Single-residue changes in a nanobody against a DUF4406 domain-containing protein from Bacillota

Target, the DUF4406 domain-containing protein: MKKIFASLPMAGKSYAEIRKGQESLLRKAKDILGEPVELIESLFTDAPNGSAPLWYLARSLELLSSADYVIFADGWATARGCRIEHRCAVEYGIKILGEEG
Starting nanobody, the first lead: EVQLVESGGGLVEAGGSLRLSCVASGLTVSTYSMAWFRQVPGQEREFVSHIGGGDGSTYYADSVKGRFTISRDNAKNAMYLQMNELKPDDTAVYYCAAGYDGLVIVDIPPFYAFWGQGTQVTVSS

Computed backbone of the complex, before any changes:
Amino acid sequence: MKKIFASLPMAGKSYAEIRKGQESLLRKAKDILGEPVELIESLFTDAPNGSAPLWYLARSLELLSSADYVIFADGWATARGCRIEHRCAVEYGIKILGEEG
Amino acid sequence: EVQLVESGGGLVEAGGSLRLSCVASGLTVSTYSMAWFRQVPGQEREFVSHIGGGDGSTYYADSVKGRFTISRDNAKNAMYLQMNELKPDDTAVYYCAAGYDGLVIVDIPPFYAFWGQGTQVTVSS
Repeated sequence: MKKIFASLPMAGKSYAEIRKGQESLLRKAKDILGEPVELIESLFTDAPNGSAPLWYLARSLELLSSADYVIFADGWATARGCRIEHRCAVEYGIKILGEEG
Repeated sequence: EVQLVESGGGLVEAGGSLRLSCVASGLTVSTYSMAWFRQVPGQEREFVSHIGGGDGSTYYADSVKGRFTISRDNAKNAMYLQMNELKPDDTAVYYCAAGYDGLVIVDIPPFYAFWGQGTQVTVSS
């Protein structure tokens, strides 16, 4: 199955809201690819207490590096983490679903 | 050094009201995601309410929605929780928490970097 990294704004949202957004993105990825897909799990509940934002981004980028495709939610550009993940996908050649570039 | 100090807890009869305060030093309340959690001994911390850095958008757990109001006073560098229509089930130690804006998932405690010592709220029937 193709492994999908889903990038979406997470700040200010509950866990349930984030899971719903991830499911919507996974459905969109399946529609675009026309084949079975699976989500890369990216929520880190095992982080040391008080871990800095960069620690979380580093873990996300590690997962992004193993993805077959990345898909971005509408509004991703408003979130710093999503902007950095997008730049990394472009610069390191990870295929972005739903974009020409 | 970041410090968060809660106050305003106490004993109150069911149906009553309390206002909790969290005064911060070492961080600016208006730029952090600020939250209240509560804990009953032997249980995990339960999310109560969140106020976002910058825009001040608010989020409430279903169990307190309509009864509790989170707010902040940027001049005093403080966050508040107005608790109305209190129920015995609201009895807990209430904690103030702060996380980096843009990072926290509101109801997941590990995303909050800084925590206060807690203030006891006891609601009698």

Every structure and every binding outcome below is computed by a structure prediction model; none has been measured in an assay.

1. The Y59H variant is set against the current lead, and its binding to the target is predicted to be indistinguishable. Y59 lies in the binder's CDR2, where it hydrogen-bonds to target S14 and packs against S14 and E17. H59 instead hydrogen-bonds to the backbone of target G12. One polar contact replaces another, which may be why little changes. The lead keeps Y59.

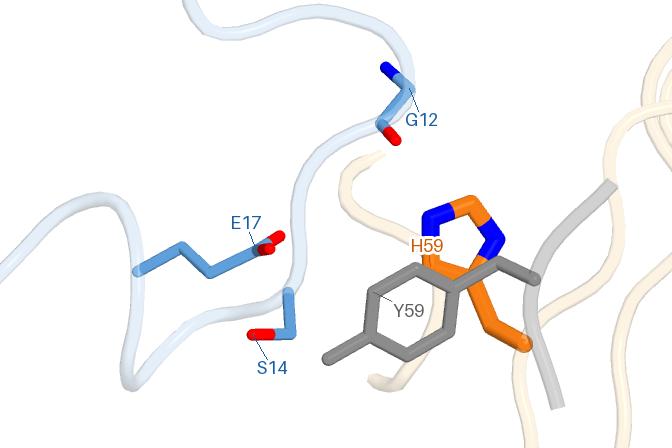
Close-up of Y59H, with the old side chain in gray, the new one in orange and target residues G12, S14 and E17 in blue. Dashes in these pictures mark polar contacts in a single prediction; the discussion ignores those that don't recur across predictions.

2. Grafting Y112R onto the current lead is predicted to loosen its grip on the target. Y112, in CDR3, only grazes target G50, and the model cannot place R112 with confidence. The change swaps an aromatic ring for a positively charged chain, and the loss of the ring may matter, although so slight a contact does not explain the result. Y112 stays.

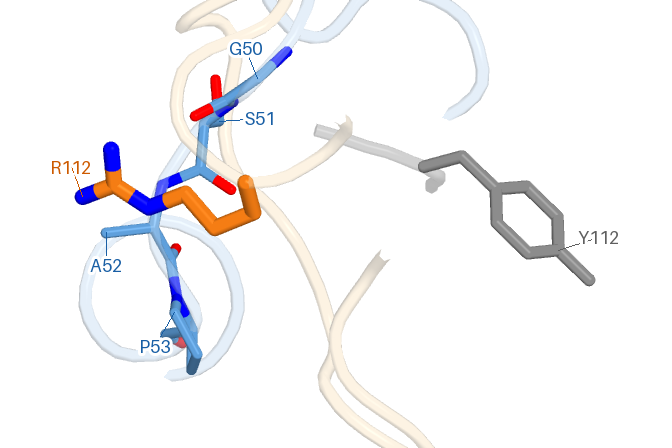
Close-up of Y112R, laid onto the earlier design's pose, with target residues G50, S51, A52 and P53.

3. Put simply, L103V is predicted to make this binder stick to the target more tightly. Residue 103 is in CDR3, and both the old leucine and the new valine pack against target P53 and Y56. Valine is smaller but equally nonpolar, so it still suits this greasy surface. The listed contacts are the same, however, and do not explain the gain. V103 is carried forward into the new lead.

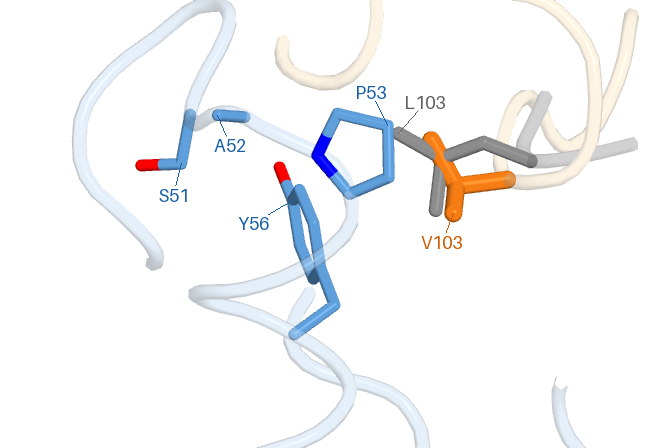
Close-up of L103V, with target residues S51, A52, P53 and Y56.

4. The I105M variant is set against the current lead, and its binding to the target is predicted to be far inferior. I105, in CDR3, packs against target S14, Y15 and I18. Methionine is also nonpolar, yet the model finds no reliable placement for it. Its longer, more flexible chain may fit this site less well. I105 is retained.

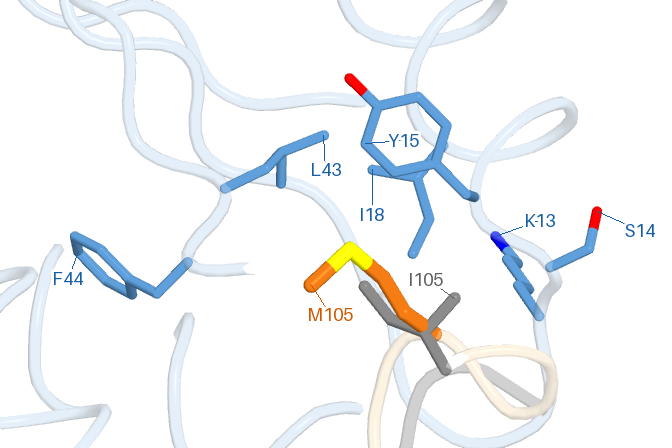
Close-up of I105M, with target residues K13, S14, Y15, I18, L43 and F44.

5. Grafting Y59H onto the current lead, which now carries V103, is predicted to leave its grip on the target unchanged. In this background the CDR2 tyrosine packs against target E17 alone. H59 hydrogen-bonds to the backbone of target G12 and packs on that glycine. As before, a different set of modest contacts seems to serve about equally well. The lead again keeps Y59.

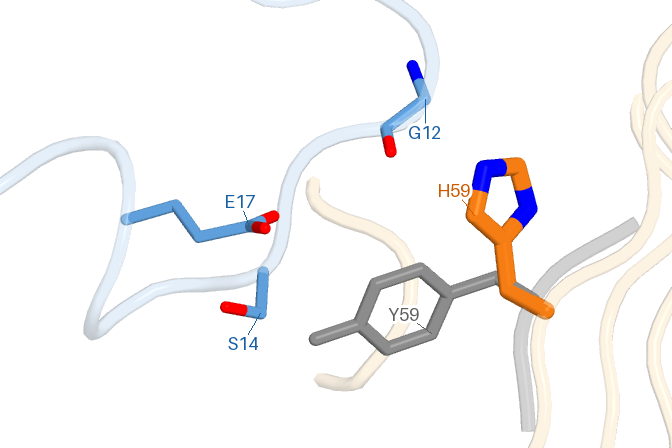
Close-up of Y59H in the V103 background, with target residues G12, S14 and E17.

6. Put simply, Y100L is predicted to make this binder stick to the target less tightly. Y100, in CDR3, packs against target S51, A52 and P53, whereas L100 makes only a faint contact with P53. Elsewhere, binder Y59 gains a hydrogen bond to the backbone of target G12, V104 gains a backbone-to-backbone one with G12, and the backbone of P110 gains one to target Y56; I105 loses its packing on target Y15. These gains evidently do not compensate, perhaps because leucine lacks tyrosine's broad aromatic ring. Y100 stays.

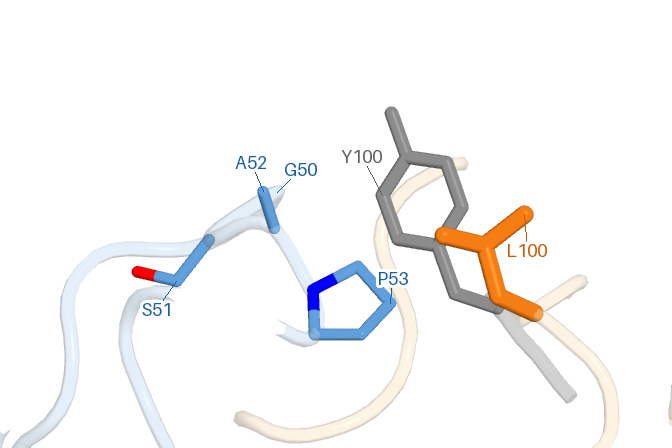
Close-up of Y100L, with target residues G50, S51, A52 and P53.

7. The F111V variant is set against the current lead, and its binding to the target is predicted to be inferior. F111, in CDR3, packs against target Y56; V111 has no dependable position in the model. Valine keeps the nonpolar character but is smaller and has no ring, so being nonpolar is apparently not enough here. F111 is kept.

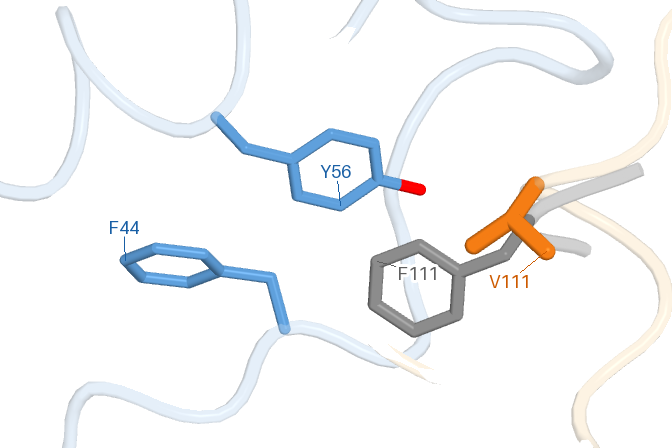
Close-up of F111V, with target residues F44 and Y56.

8. Grafting Y112S onto the current lead is predicted to loosen its grip on the target greatly. The CDR3 tyrosine touches target G50 only lightly, and the small, polar serine is not confidently placed. Like arginine at this position, serine removes the aromatic ring, which may be what the design misses. The direct contact is too slight to account for so large a loss. Y112 remains in the lead.

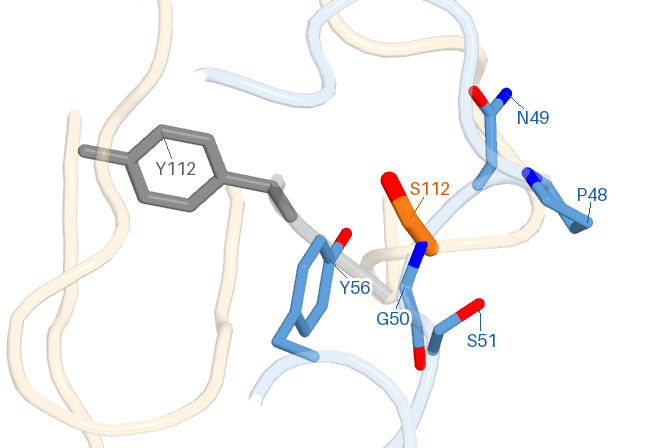
Close-up of Y112S, laid onto the earlier design's pose, with target residues P48, N49, G50, S51 and Y56.

9. Put simply, I105Q is predicted to make this binder stick to the target much less tightly. The CDR3 isoleucine packs against target S14, Y15 and I18, and Q105 has no trustworthy pose. Glutamine brings a polar amide to a site where a nonpolar side chain sits against Y15 and I18, a likely mismatch. I105 is retained.

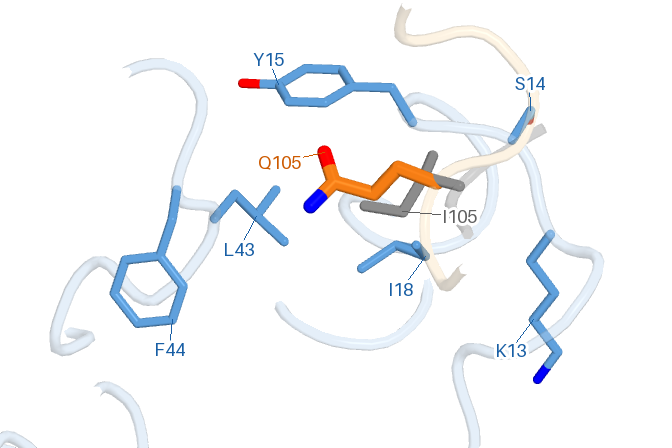
Close-up of I105Q, with target residues K13, S14, Y15, I18, L43 and F44.

10. The V104S variant is set against the current lead, and its binding to the target is predicted to be inferior. V104, in CDR3, has only a marginal contact with target M10, and S104 is not placed with confidence. Serine is smaller and more polar than valine, which may cost some nonpolar contact, but the interface offers little to explain the result. V104 stays.

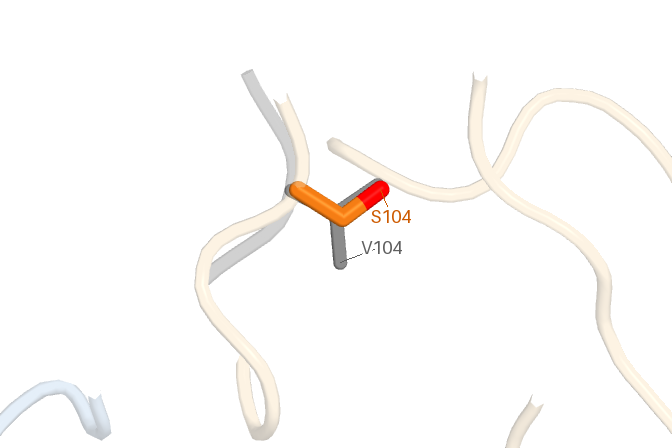
Close-up of V104S, with no target residue close enough to be drawn.

11. Grafting Y59W onto the current lead is predicted to loosen its grip on the target. The CDR2 tyrosine packs against target E17; W59 keeps that packing and adds a hydrogen bond to the backbone of target G12. On contacts alone this candidate should not lose ground, so they do not explain the outcome. Tryptophan's greater bulk is one possible cause. The lead keeps Y59.

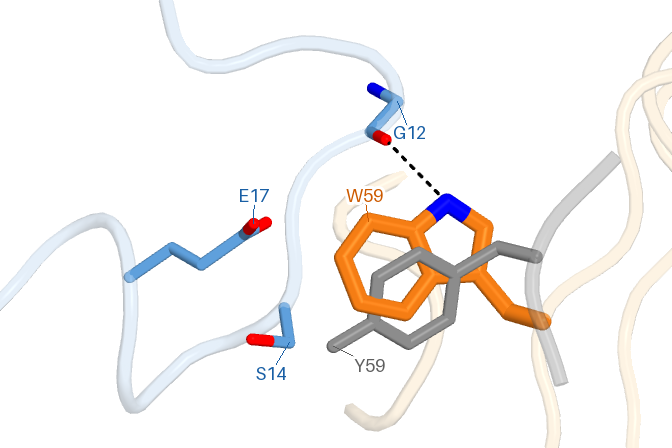
Close-up of Y59W, with target residues G12, S14 and E17.

12. Put simply, F111I is predicted to make this binder stick to the target less tightly. The CDR3 phenylalanine packs against target Y56, while I111 is left without a confident position. Isoleucine is larger than the valine tried here earlier, yet it fares no better in kind, which again suggests that nonpolar character alone does not satisfy this site. F111 is kept.

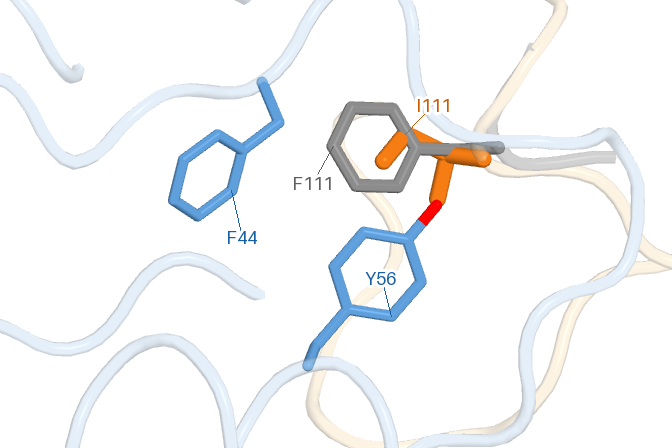
Close-up of F111I, with target residues F44 and Y56.

13. The I108P variant is set against the current lead, and its binding to the target is predicted to be far inferior. I108, in CDR3, packs against target Y15, and the model gives no reliable pose for P108. Proline is nonpolar too, but its rigid ring restricts the backbone, which may disturb the loop. I108 stays.

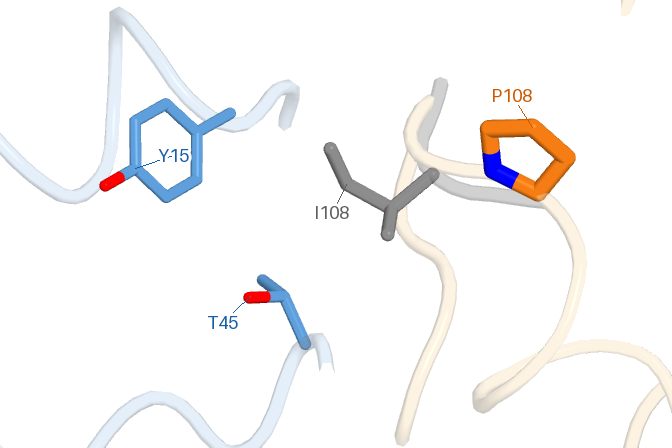
Close-up of I108P, laid onto the earlier design's pose, with target residues Y15 and T45.

14. Grafting D107E onto the current lead is predicted to loosen its grip on the target. D107, in CDR3, packs against target S14 and its side chain hydrogen-bonds to the backbone of target Y15. E107 carries the same negative charge on a longer chain, but its placement is uncertain. The extra length may not suit this close contact. D107 is retained.

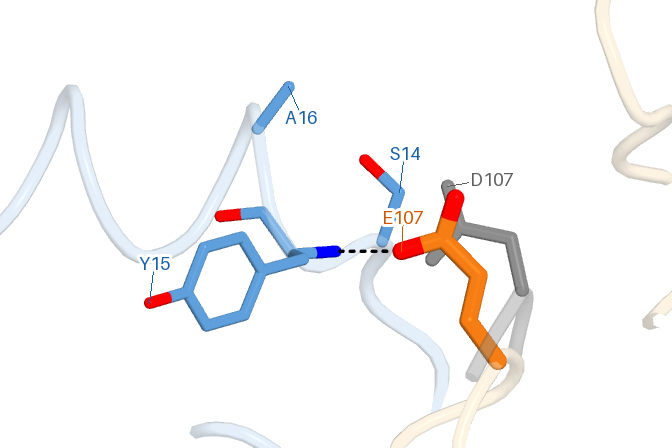
Close-up of D107E, with target residues S14, Y15 and A16.

15. Put simply, F111L is predicted to make this binder stick to the target more tightly. The CDR3 phenylalanine packs against target Y56, whereas L111 packs against target L43. Leucine is nonpolar and so suits L43, and this new contact may contribute to the gain. Valine and isoleucine are nonpolar as well and lose here, so the side chain's shape probably matters too. L111 joins V103 in the new lead.

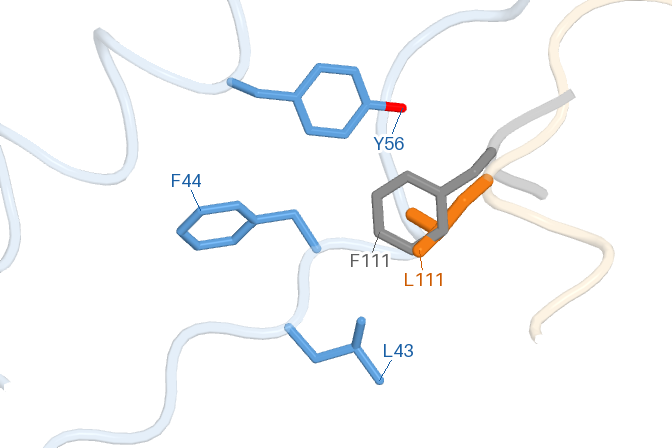
Close-up of F111L, with target residues L43, F44 and Y56.

16. The I105M variant is set against the current lead, now with L111, and its binding to the target is predicted to be inferior. The CDR3 isoleucine packs against target M10, S14, Y15 and I18. M105 keeps Y15 and I18, adds L43 and gains a backbone-to-backbone hydrogen bond with target K13, but loses M10 and S14. The new contacts do not make up the difference; methionine's longer chain may again fit less well. I105 stays.

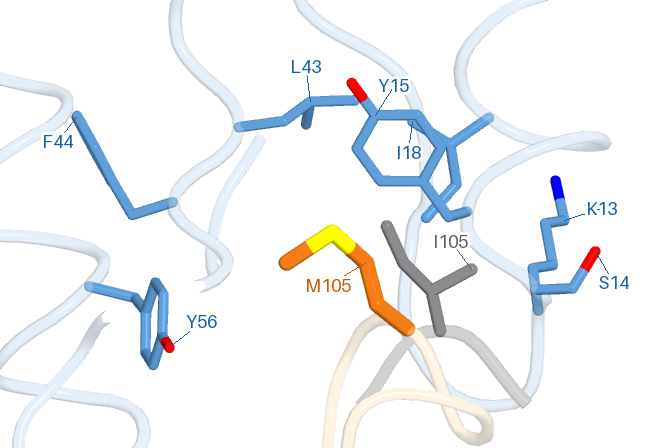
Close-up of I105M in the L111 background, with target residues K13, S14, Y15, I18, L43, F44 and Y56.

17. Grafting D107V onto the current lead is predicted to loosen its grip on the target greatly. The CDR3 aspartate packs against target S14 and hydrogen-bonds to the backbone of target Y15. V107 is not confidently placed, and its nonpolar side chain cannot form that hydrogen bond, a probable reason for the loss. D107 is retained.

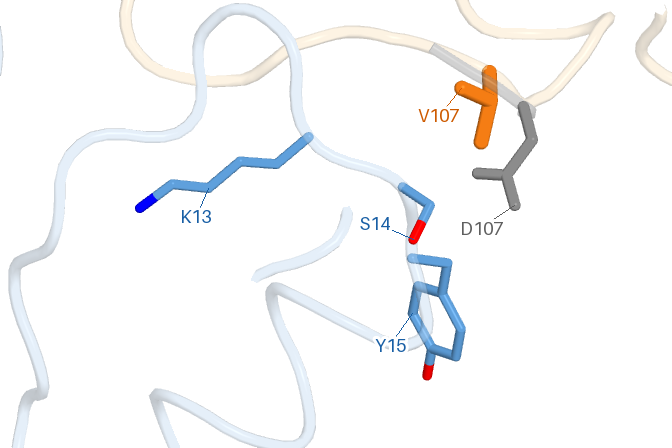
Close-up of D107V, laid onto the earlier design's pose, with target residues K13, S14 and Y15.

18. Put simply, G102E is predicted to make this binder stick to the target much more tightly. G102, in CDR3, has no side chain and no steady contact with the target. E102 packs against target P53 and forms a salt bridge with target R80. The pairing of opposite charges, where the lead had no contact, is the likely source of the gain. E102 is carried forward.

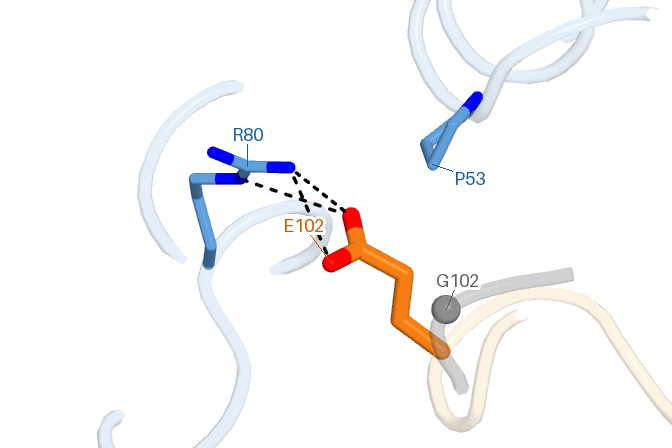
Close-up of G102E, with target residues P53 and R80.

The overall best design therefore carries L103V, F111L and G102E, and is predicted to bind far better than the starting nanobody. Its modelled interface is confident.

Best design: EVQLVESGGGLVEAGGSLRLSCVASGLTVSTYSMAWFRQVPGQEREFVSHIGGGDGSTYYADSVKGRFTISRDNAKNAMYLQMNELKPDDTAVYYCAAGYDEVVIVDIPPLYAFWGQGTQVTVSS

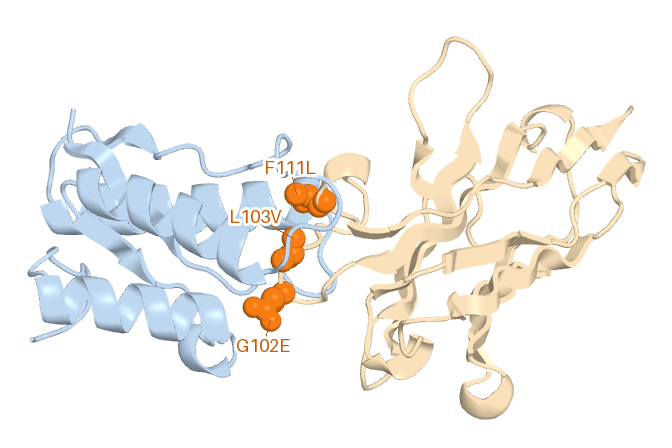
The whole final complex, with the target in pale blue, the binder in pale orange and the side chains that differ from the start as orange spheres.

What this target wants from a binder, as far as the predictions go, is a CDR3 that is mostly nonpolar, with acidic groups at two particular points. At 105 they favor isoleucine, packed against target M10, S14, Y15 and I18; methionine and glutamine both lose. At 108 they favor isoleucine on Y15 over proline. At 103, valine is preferred to leucine beside P53 and Y56, for reasons the contacts do not show. At 111, leucine, which reaches L43 and Y56 in the final model, beats phenylalanine, while valine and isoleucine do not.

The acidic positions are 107 and 102. Aspartate at 107 bonds to the backbone of Y15, and neither a longer acid nor a nonpolar residue replaces it. Glutamate at 102 meets R80, the clearest case of added charge helping, though it is tested only with V103 and L111 already present.

Tyrosine is favored at 100, against A52 and P53, and at 112, where its role is unclear. In CDR2, position 59 accepts tyrosine or histidine but not tryptophan. The predictions advise against polar substitutions at 104 and 105, against removing the ring at 100 or 112, and against assuming that one nonpolar side chain can stand in for another.